User: What is the target, and what is the starting binder?

Expert: The target is a bacterial metalloprotease of the matrixin family, and the binder is a 70-residue minibinder.

Target sequence: MNFVSSNYGSNMDFYLRYNNFWGVSGVLAETRFYSNTGSNIQPYTSNWSFANIYINHDGYSLPSISNDMALGTTIHEMGHAFGLAHYNNNQYSIMCQTGYGRKVQRVQKTDNDAINQLY

Starting binder: LNSRFSTMTREELERLFREAVRNGDASVPRELFQYQLEAVNGSPEERRQADFVAKTFLRVLVAMGVIPKY

The two are predicted to dock like this:
């Protein structure tokens, strides 16, 4: 479900990482949120200033991850940077995680509706 | 759609995106995501242009070594 961000102008930055960054395999990407002082924070309990999007090279390189799935995953992480939470109950939302069977690789009307509620 | 992206060529987009990545300018990828949202209810041509813009950005990220593929 959506969490509120009062700062729509948040920066987002992309970083290339590898399995060792997470200590496990199977993670495709992750967005982390930071205060204006650079502290890592939980976005659903605090306003945040910028987001870092970490892309797992090892995950994106798997044969089971098509180019279209990689595109969809990257867009999913950008959705987090815009303030969207996971929406694993709807496989037709870009905010559904791949592990929950996301069936779309582009933003959908439901994602636009979620953004409109925030802003 | 009232975005500069709606009329930009591949070459113009690549130049813009490379500059944004080089300078760490997150306002451009933010603008790109907003464009994707606005195009959701657009004409087939507007949706194709939005898809083209997103793919172009991700190709620039691949070319600059930020991500391994899109």
């Amino acid at each position: 479900m959506n969490f509120v961000s009062s700062n729509y102008g948040s920066n987002m930055d992309f970083y290339l990482r590898y399995n060792n960054f997470w200590g496990v395999s199977g993670v495709l990407a992750e967005t982390r949120f930071y205060s204006n002082t650079g502290s890592n924070i939980q976005p659903y309990t605090s306003n945040w200033s910028f987001a870092n999007i970490y892309i797992n090279h090892d995950g994106y390189s798997l044969p089971s991850i098509s180019n279209d799935m990689a595109l969809g995953t990257t867009i999913h992480e950008m959705g987090h940077a815009f303030g969207l939470a996971h929406y694993n109950n709807n496989q037709y939302s870009i905010m559904c995680q791949t592990g929950y069977g996301r069936k779309v690789q582009r933003v959908q009307k439901t994602d636009n509706d979620a953004i409109n509620q925030l802003y | 759609l009232n975005s500069r992206f709606s009329t930009m060529t591949r070459e113009e987009l690549e130049r813009l995106f490379r500059e944004a990545v080089r300078n760490g300018d997150a306002s451009v990828p933010r603008e790109l995501f907003q464009y994707q949202l606005e195009a959701v209810n657009g004409s087939p041509e507007e949706r194709r242009q939005a898809d083209f813009v997103a793919k172009t950005f991700l190709r620039v990220l691949v070319a600059m070594g930020v991500i391994p593929k899109y």

The structures and binding effects described here are model predictions, not experimental results.

User: What does the site look like?

Expert: The target offers a helical surface carrying Leu71, Met78, Gly79 and Phe82, with Asn112 and Ile115 on another helix. Around it lie a strand bearing Met12 and Phe14, and loops bearing Tyr8 and Arg106. The binder covers this with its second and third helices, while its C-terminal loop reaches target Tyr60.

User: How does the mutant F33H/L61F compare with the start?

Expert: It ranks worse. Originally, binder Phe33 lies against target Met78, Gly79, Phe82 and Val107, and binder Leu61 against target Phe14. The mutant cannot be placed reliably, so its contacts are unknown. Polar histidine may suit that nonpolar patch poorly, but either replacement could be responsible. The start remains the incumbent, meaning the best design so far.

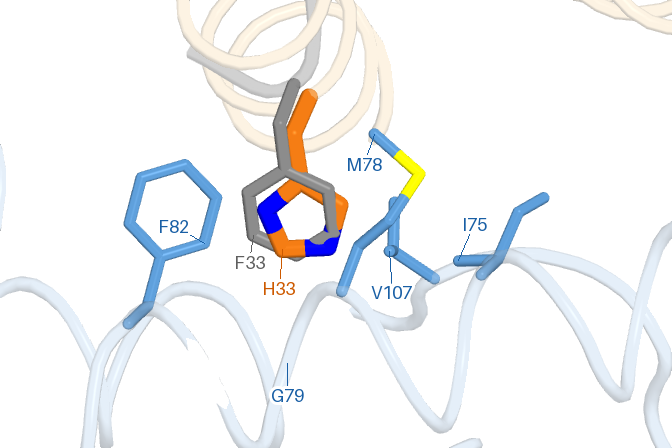
F33H near target Met78, Gly79, Phe82 and Val107, with the old side chain gray, the new one orange and target residues blue. In every panel, a dashed line is a polar contact in that particular model; the text counts only contacts that most of the models share.

User: What about P68M/K69F, in the binder's C-terminal loop?

Expert: Predicted affinity is about the same. Of the proline's target partners, Leu16, His57 and Tyr60, Met68 keeps only His57. Phe69 still touches target Tyr60 and Ala70, but cannot make the lysine's hydrogen bonds to the backbone of Tyr60 and Ile65. Those bonds may contribute little, or the replacements may offset each other. Neither is kept.

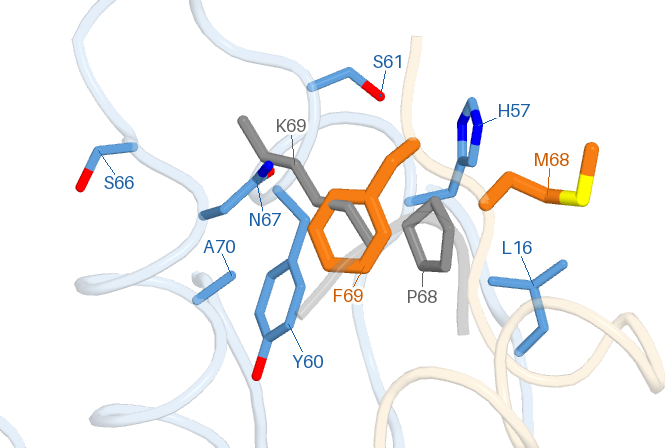
P68M/K69F with target Leu16, His57, Tyr60 and Ala70.

User: What does R30S/K55E do?

Expert: Predicted affinity rises sharply. On the binder's third helix, Lys55 sits near target Arg106, positive against positive, whereas Glu55 forms a salt bridge with it. On the second helix, Ser30 keeps the arginine's contact with target Phe82 and trades Gly9 for a hydrogen bond to the Ser10 backbone. Binder Gln34 also reaches target Tyr8, and binder Asn41 bonds to target Lys109. Turning repulsion into attraction is a plausible cause, though this pair cannot isolate it. The mutant becomes the incumbent.

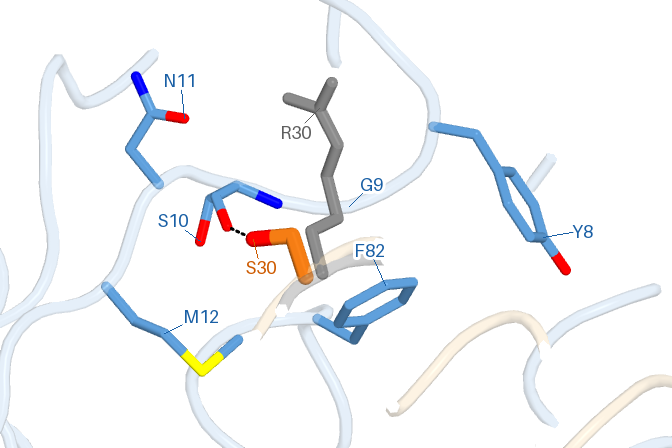
R30S among target Gly9, Ser10 and Phe82.

User: And Q36L, on the second helix?

Expert: This mutant is a better predicted binder and is carried forward. The contacts hardly explain why: Gln36 only grazes target Val107, Leu36 grazes Ile75 and Val107, and the bond from binder Asn41 to target Lys109 disappears. Leucine may suit this nonpolar edge better, or favor the binder's helix.

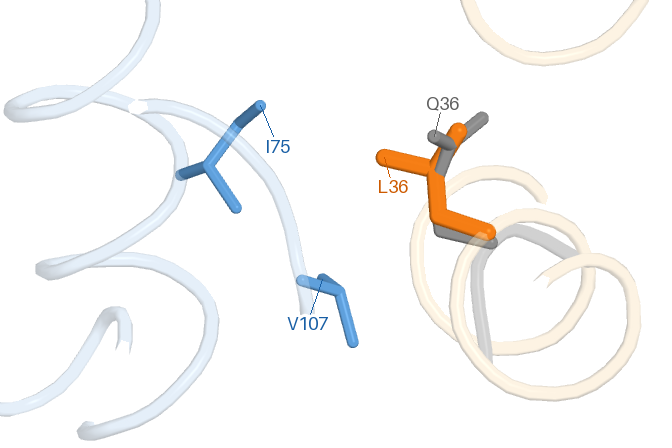
Q36L beside target Ile75 and Val107.

User: How does S30A/I67F fare?

Expert: It ranks far worse and is dropped. Binder Ala30 still touches target Phe82 but has no hydroxyl to bond with the Ser10 backbone. In the binder's loop, Phe67 keeps target Ile55 and exchanges Tyr60 for Leu16, while neighboring Pro68 also loses Tyr60. The missing bond, the bulkier loop residue or both could matter.

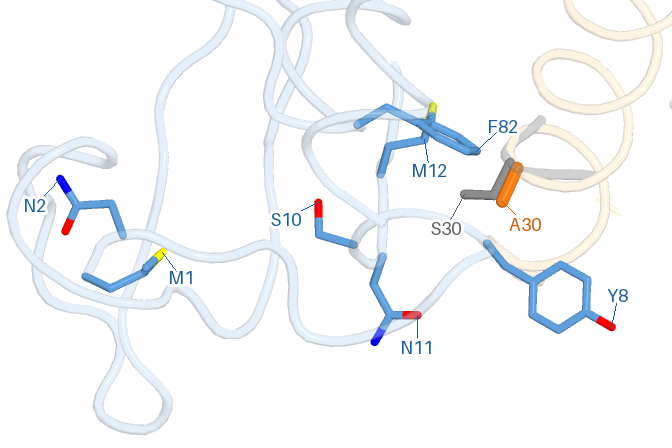
S30A near target Ser10 and Phe82.

User: What happens with L37F?

Expert: Predicted affinity falls steeply, so Leu37 stays. On the binder's second helix, the leucine rests against target Asn112 and Ile115. Phenylalanine keeps both, adds Phe3 and Asn116, and makes a backbone hydrogen bond to Asn112. These added contacts do not account for the loss, although the rigid ring may fit awkwardly.

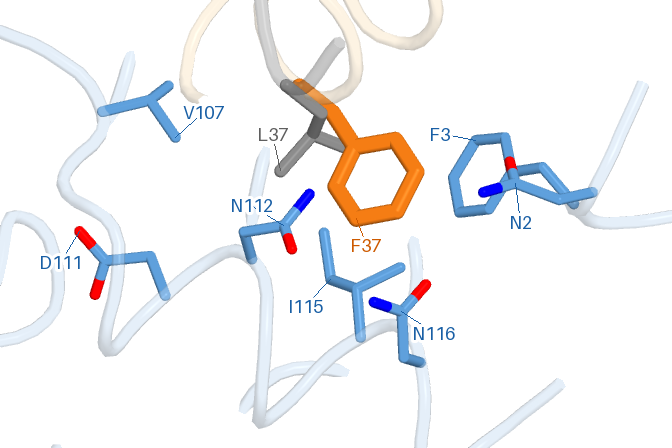
L37F with target Phe3, Asn112, Ile115 and Asn116.

User: What about S30R, which restores the starting residue?

Expert: It is computed to be strongly favorable and gives a new incumbent. Where serine bonds to the target's Ser10 backbone, Arg30 bonds to that of Tyr8 and stretches along Gly9, Ser10, Asn11 and Phe82. Binder Leu36, Leu37 and Val40 also gain contacts, with target Val107, Tyr8 and Asn112 respectively. Arginine's reach and hydrogen-bond donors seem well matched to this loop. That suggests K55E drove the earlier gain from R30S/K55E, although Leu36 is now present too.

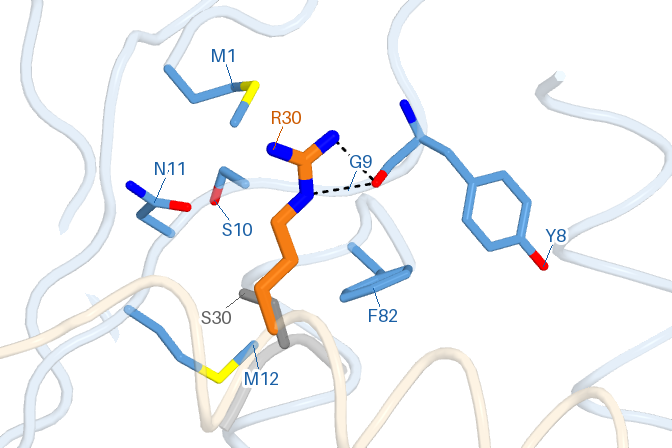
S30R along target Tyr8, Gly9, Ser10, Asn11 and Phe82.

User: How does P68L turn out?

Expert: The mutant is a much poorer predicted binder and is set aside. Binder Pro68 nestles against target His57 and Tyr60, but leucine finds no lasting partner, and the contacts just gained by binder Leu36, Leu37 and Val40 vanish. Since methionine here kept His57 and was tolerated alongside K69F, losing touch with this patch may matter more than losing proline itself.

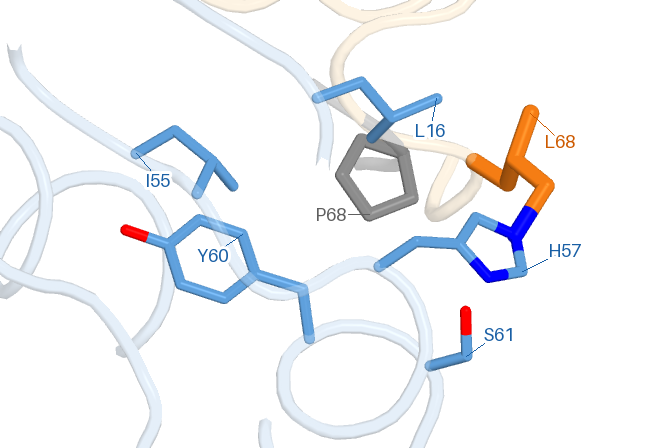
P68L near target His57 and Tyr60.

User: What is the effect of R30L/L37Y?

Expert: Predicted affinity is lower, and the incumbent stands. Binder Leu30 touches target Phe82 and Ile115, giving up arginine's hold on the Tyr8 loop. Binder Tyr37 leaves target Tyr8, Phe82 and Ile115 for Val107, Gln108 and Lys109, keeping Asn112. The binder settles differently, with its Ala26 parting from target Met12. The two replacements' effects cannot be separated here.

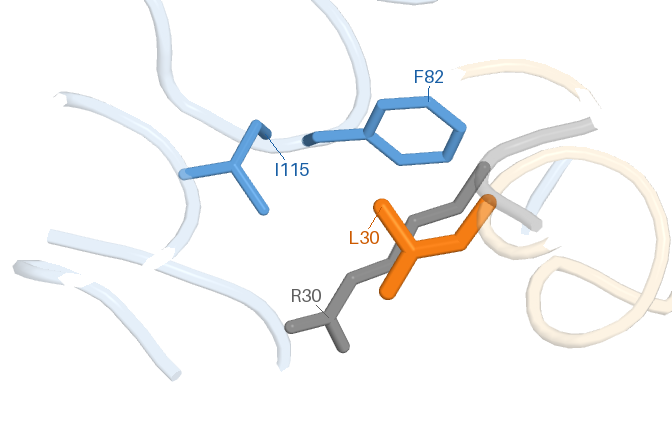
R30L with target Phe82 and Ile115, the old binder overlaid on the new pose.

User: And L37M/G65A?

Expert: This pair is computed to be strongly unfavorable and is not retained. Binder Met37 holds target Asn112 and Ile115 but loses Tyr8 and Phe82, perhaps because an unbranched chain fills the space less well. Binder residue 65 only brushes target Leu16 before and after. Still, loop glycines can adopt backbone angles that alanine resists, so either replacement could be costly.

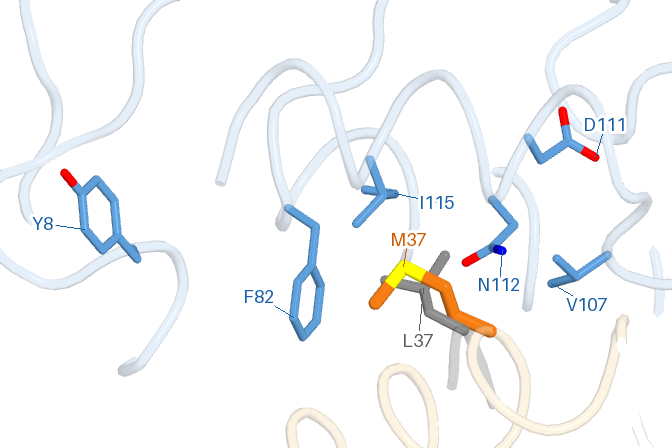
L37M among target Tyr8, Phe82, Asn112 and Ile115.

User: What does Y70M do at the binder's C-terminus?

Expert: Predicted affinity is essentially unchanged, so the incumbent stays. Binder Tyr70 touches target Leu71 and makes a backbone hydrogen bond to Asn67, while methionine simply leans against Asn67. The terminal ring appears dispensable.

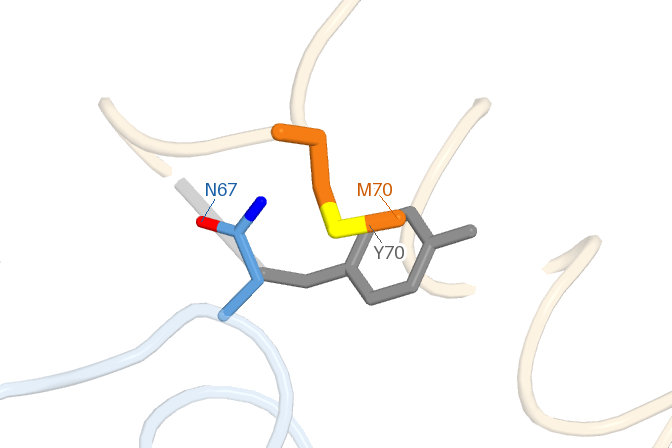
Y70M beside target Asn67, the old binder overlaid on the new pose.

User: What about its neighbor, with K69R?

Expert: It ranks about level with the incumbent and is not adopted. Binder Lys69 bonds to the backbone of target Tyr60 and Ile65, whereas arginine forms no persistent contact. Together with P68M/K69F, this suggests that those bonds add little, perhaps because water satisfies such groups equally well.

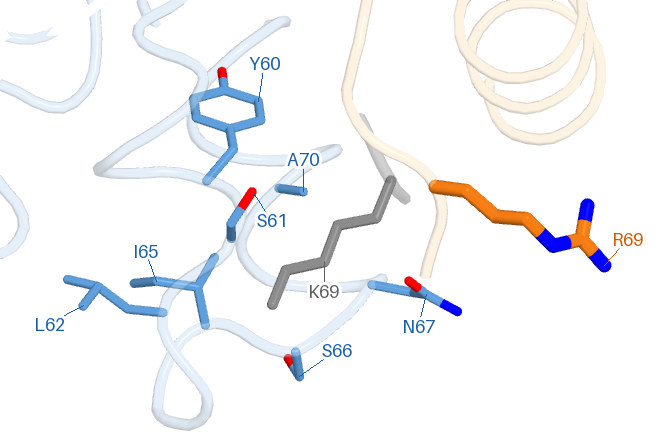
K69R near target Tyr60, Ile65 and Ala70.

User: How does F33Y compare?

Expert: Predicted affinity is far lower, so Phe33 remains. Binder Tyr33 keeps target Met78, Gly79, Phe82 and Val107 and adds Ile75, but binder Leu32, Leu36 and Leu37 lose target Met78, Val107 and Tyr8 respectively. The hydroxyl probably carries a cost when buried in this nonpolar patch and may unsettle its neighbors. A dislike of polarity here would also fit F33H/L61F.

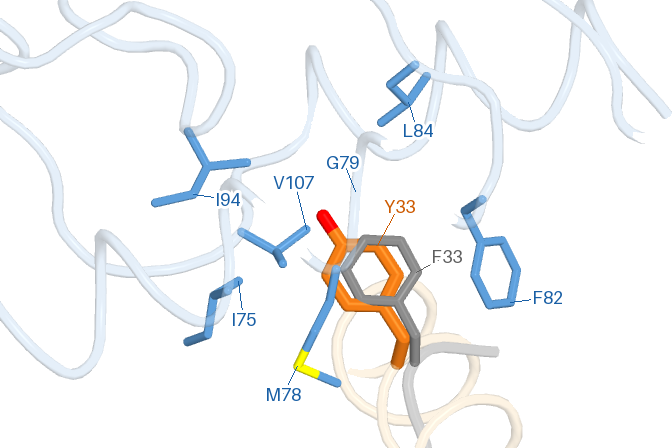
F33Y among target Ile75, Met78, Gly79, Phe82 and Val107.

User: What comes of P29K/I67R?

Expert: The mutant ranks much worse and is discarded. On the binder's second helix, Lys29 keeps proline's contacts with target Met12 and Phe14, adding a hydrogen bond to the Met12 backbone and a salt bridge with Asp13. Binder Arg67, however, loses isoleucine's contact with target Ile55 and only skims Phe14 and Tyr15. The binder moves, breaking the bonds from its Ala26 and Arg30 to the target backbone. Both replacements put charge on nonpolar surfaces, and either could be the cause.

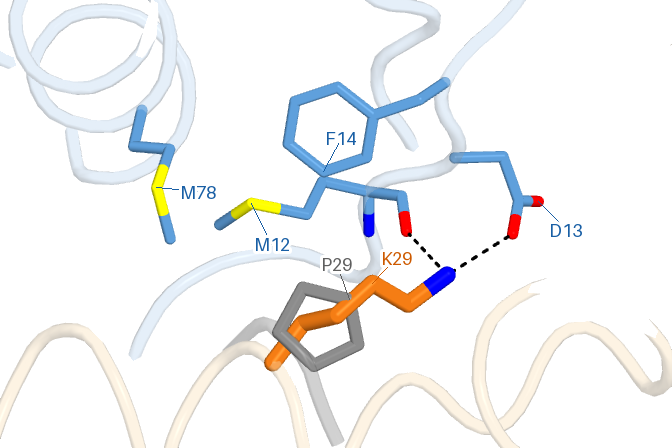
P29K with target Met12, Asp13 and Phe14.

User: And L37Y alone?

Expert: Predicted affinity falls a long way, and the incumbent holds. Binder Tyr37 touches target Val107 and Asn112 but abandons Tyr8, Phe82 and Ile115, and binder Arg30 loses its bond to the Tyr8 backbone. Like phenylalanine, tyrosine seems the wrong shape for this space. It is enough to explain the decline with R30L/L37Y, which was actually milder, so that pair is no evidence against Leu30.

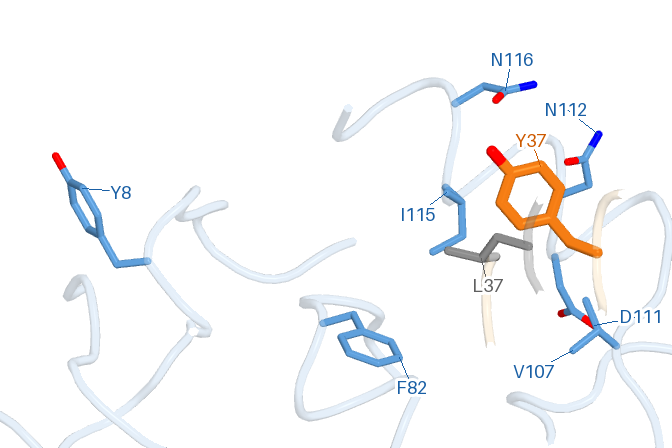
L37Y among target Tyr8, Phe82, Val107, Asn112 and Ile115.

User: What happens with L58F/Y70T?

Expert: The mutant is a better predicted binder and becomes the incumbent. On the binder's third helix, Leu58 touches target Leu71 and Thr74, while Phe58 spreads over Asn67, Ala70 and Leu71. Binder Thr70 gives up tyrosine's hydrogen bond and Leu71 contact, only brushing target Asn67. The new ring may cover surface that the shorter terminal residue frees. The neutral Y70M result hints that L58F matters more, but neither replacement is tested alone.

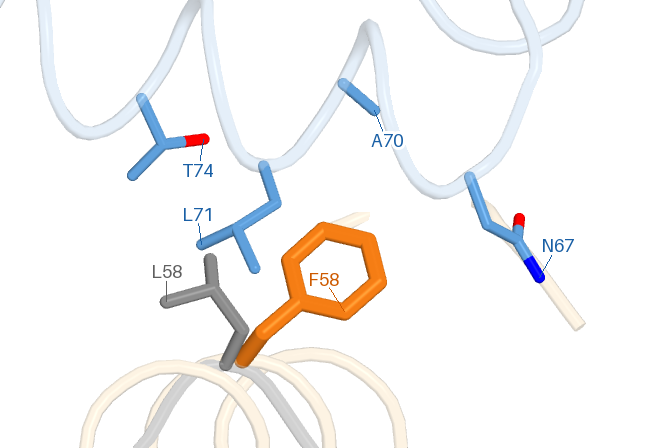
L58F against target Asn67, Ala70, Leu71 and Thr74.

User: Which design is best overall?

Expert: That incumbent, which carries Q36L/K55E/L58F/Y70T and has its original Arg30 back. It ranks far better than the start, and its interface is predicted with confidence.

Final binder: LNSRFSTMTREELERLFREAVRNGDASVPRELFQYLLEAVNGSPEERRQADFVAETFFRVLVAMGVIPKT

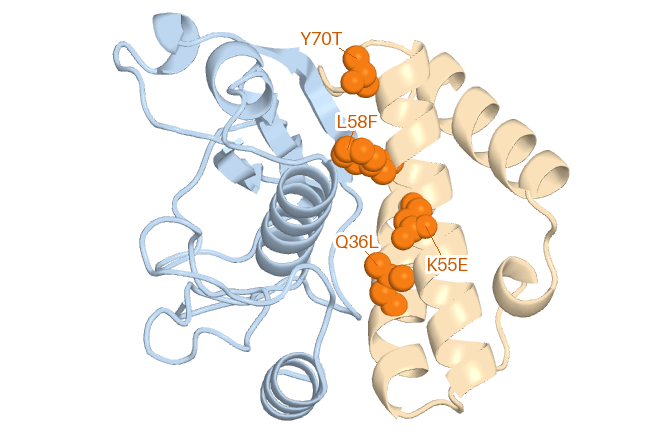
The whole final complex, with the target pale blue, the binder pale orange and side chains that differ from the start as orange spheres.

User: What does this target want from a binder?

Expert: The predictions favor a closely fitted nonpolar core with polar anchors around it. On the binder's second helix, that means phenylalanine at 33 over target Met78, Gly79 and Phe82, leucine at 37 against target Tyr8, Phe82 and Ile115, and leucine at the edge position 36. Arginine at 30 is preferred to serine for reaching the target's Tyr8 loop.

On the third helix, they favor an acidic residue at 55, joining binder Asp51 opposite target Arg106, and phenylalanine at 58 together with threonine at 70. In the binder's loop, Pro68 is worth keeping against target His57 and Tyr60, while 69 and 70 appear tolerant.

They disfavor a hydroxyl on the ring at 33, aromatic residues at 37 and leucine at 68. With less certainty, since the evidence comes from paired replacements, they also disfavor positive charge at 55, or at 29 and 67 together. Added contacts alone do not ensure higher predicted affinity; shape and polarity have to match the surface beneath.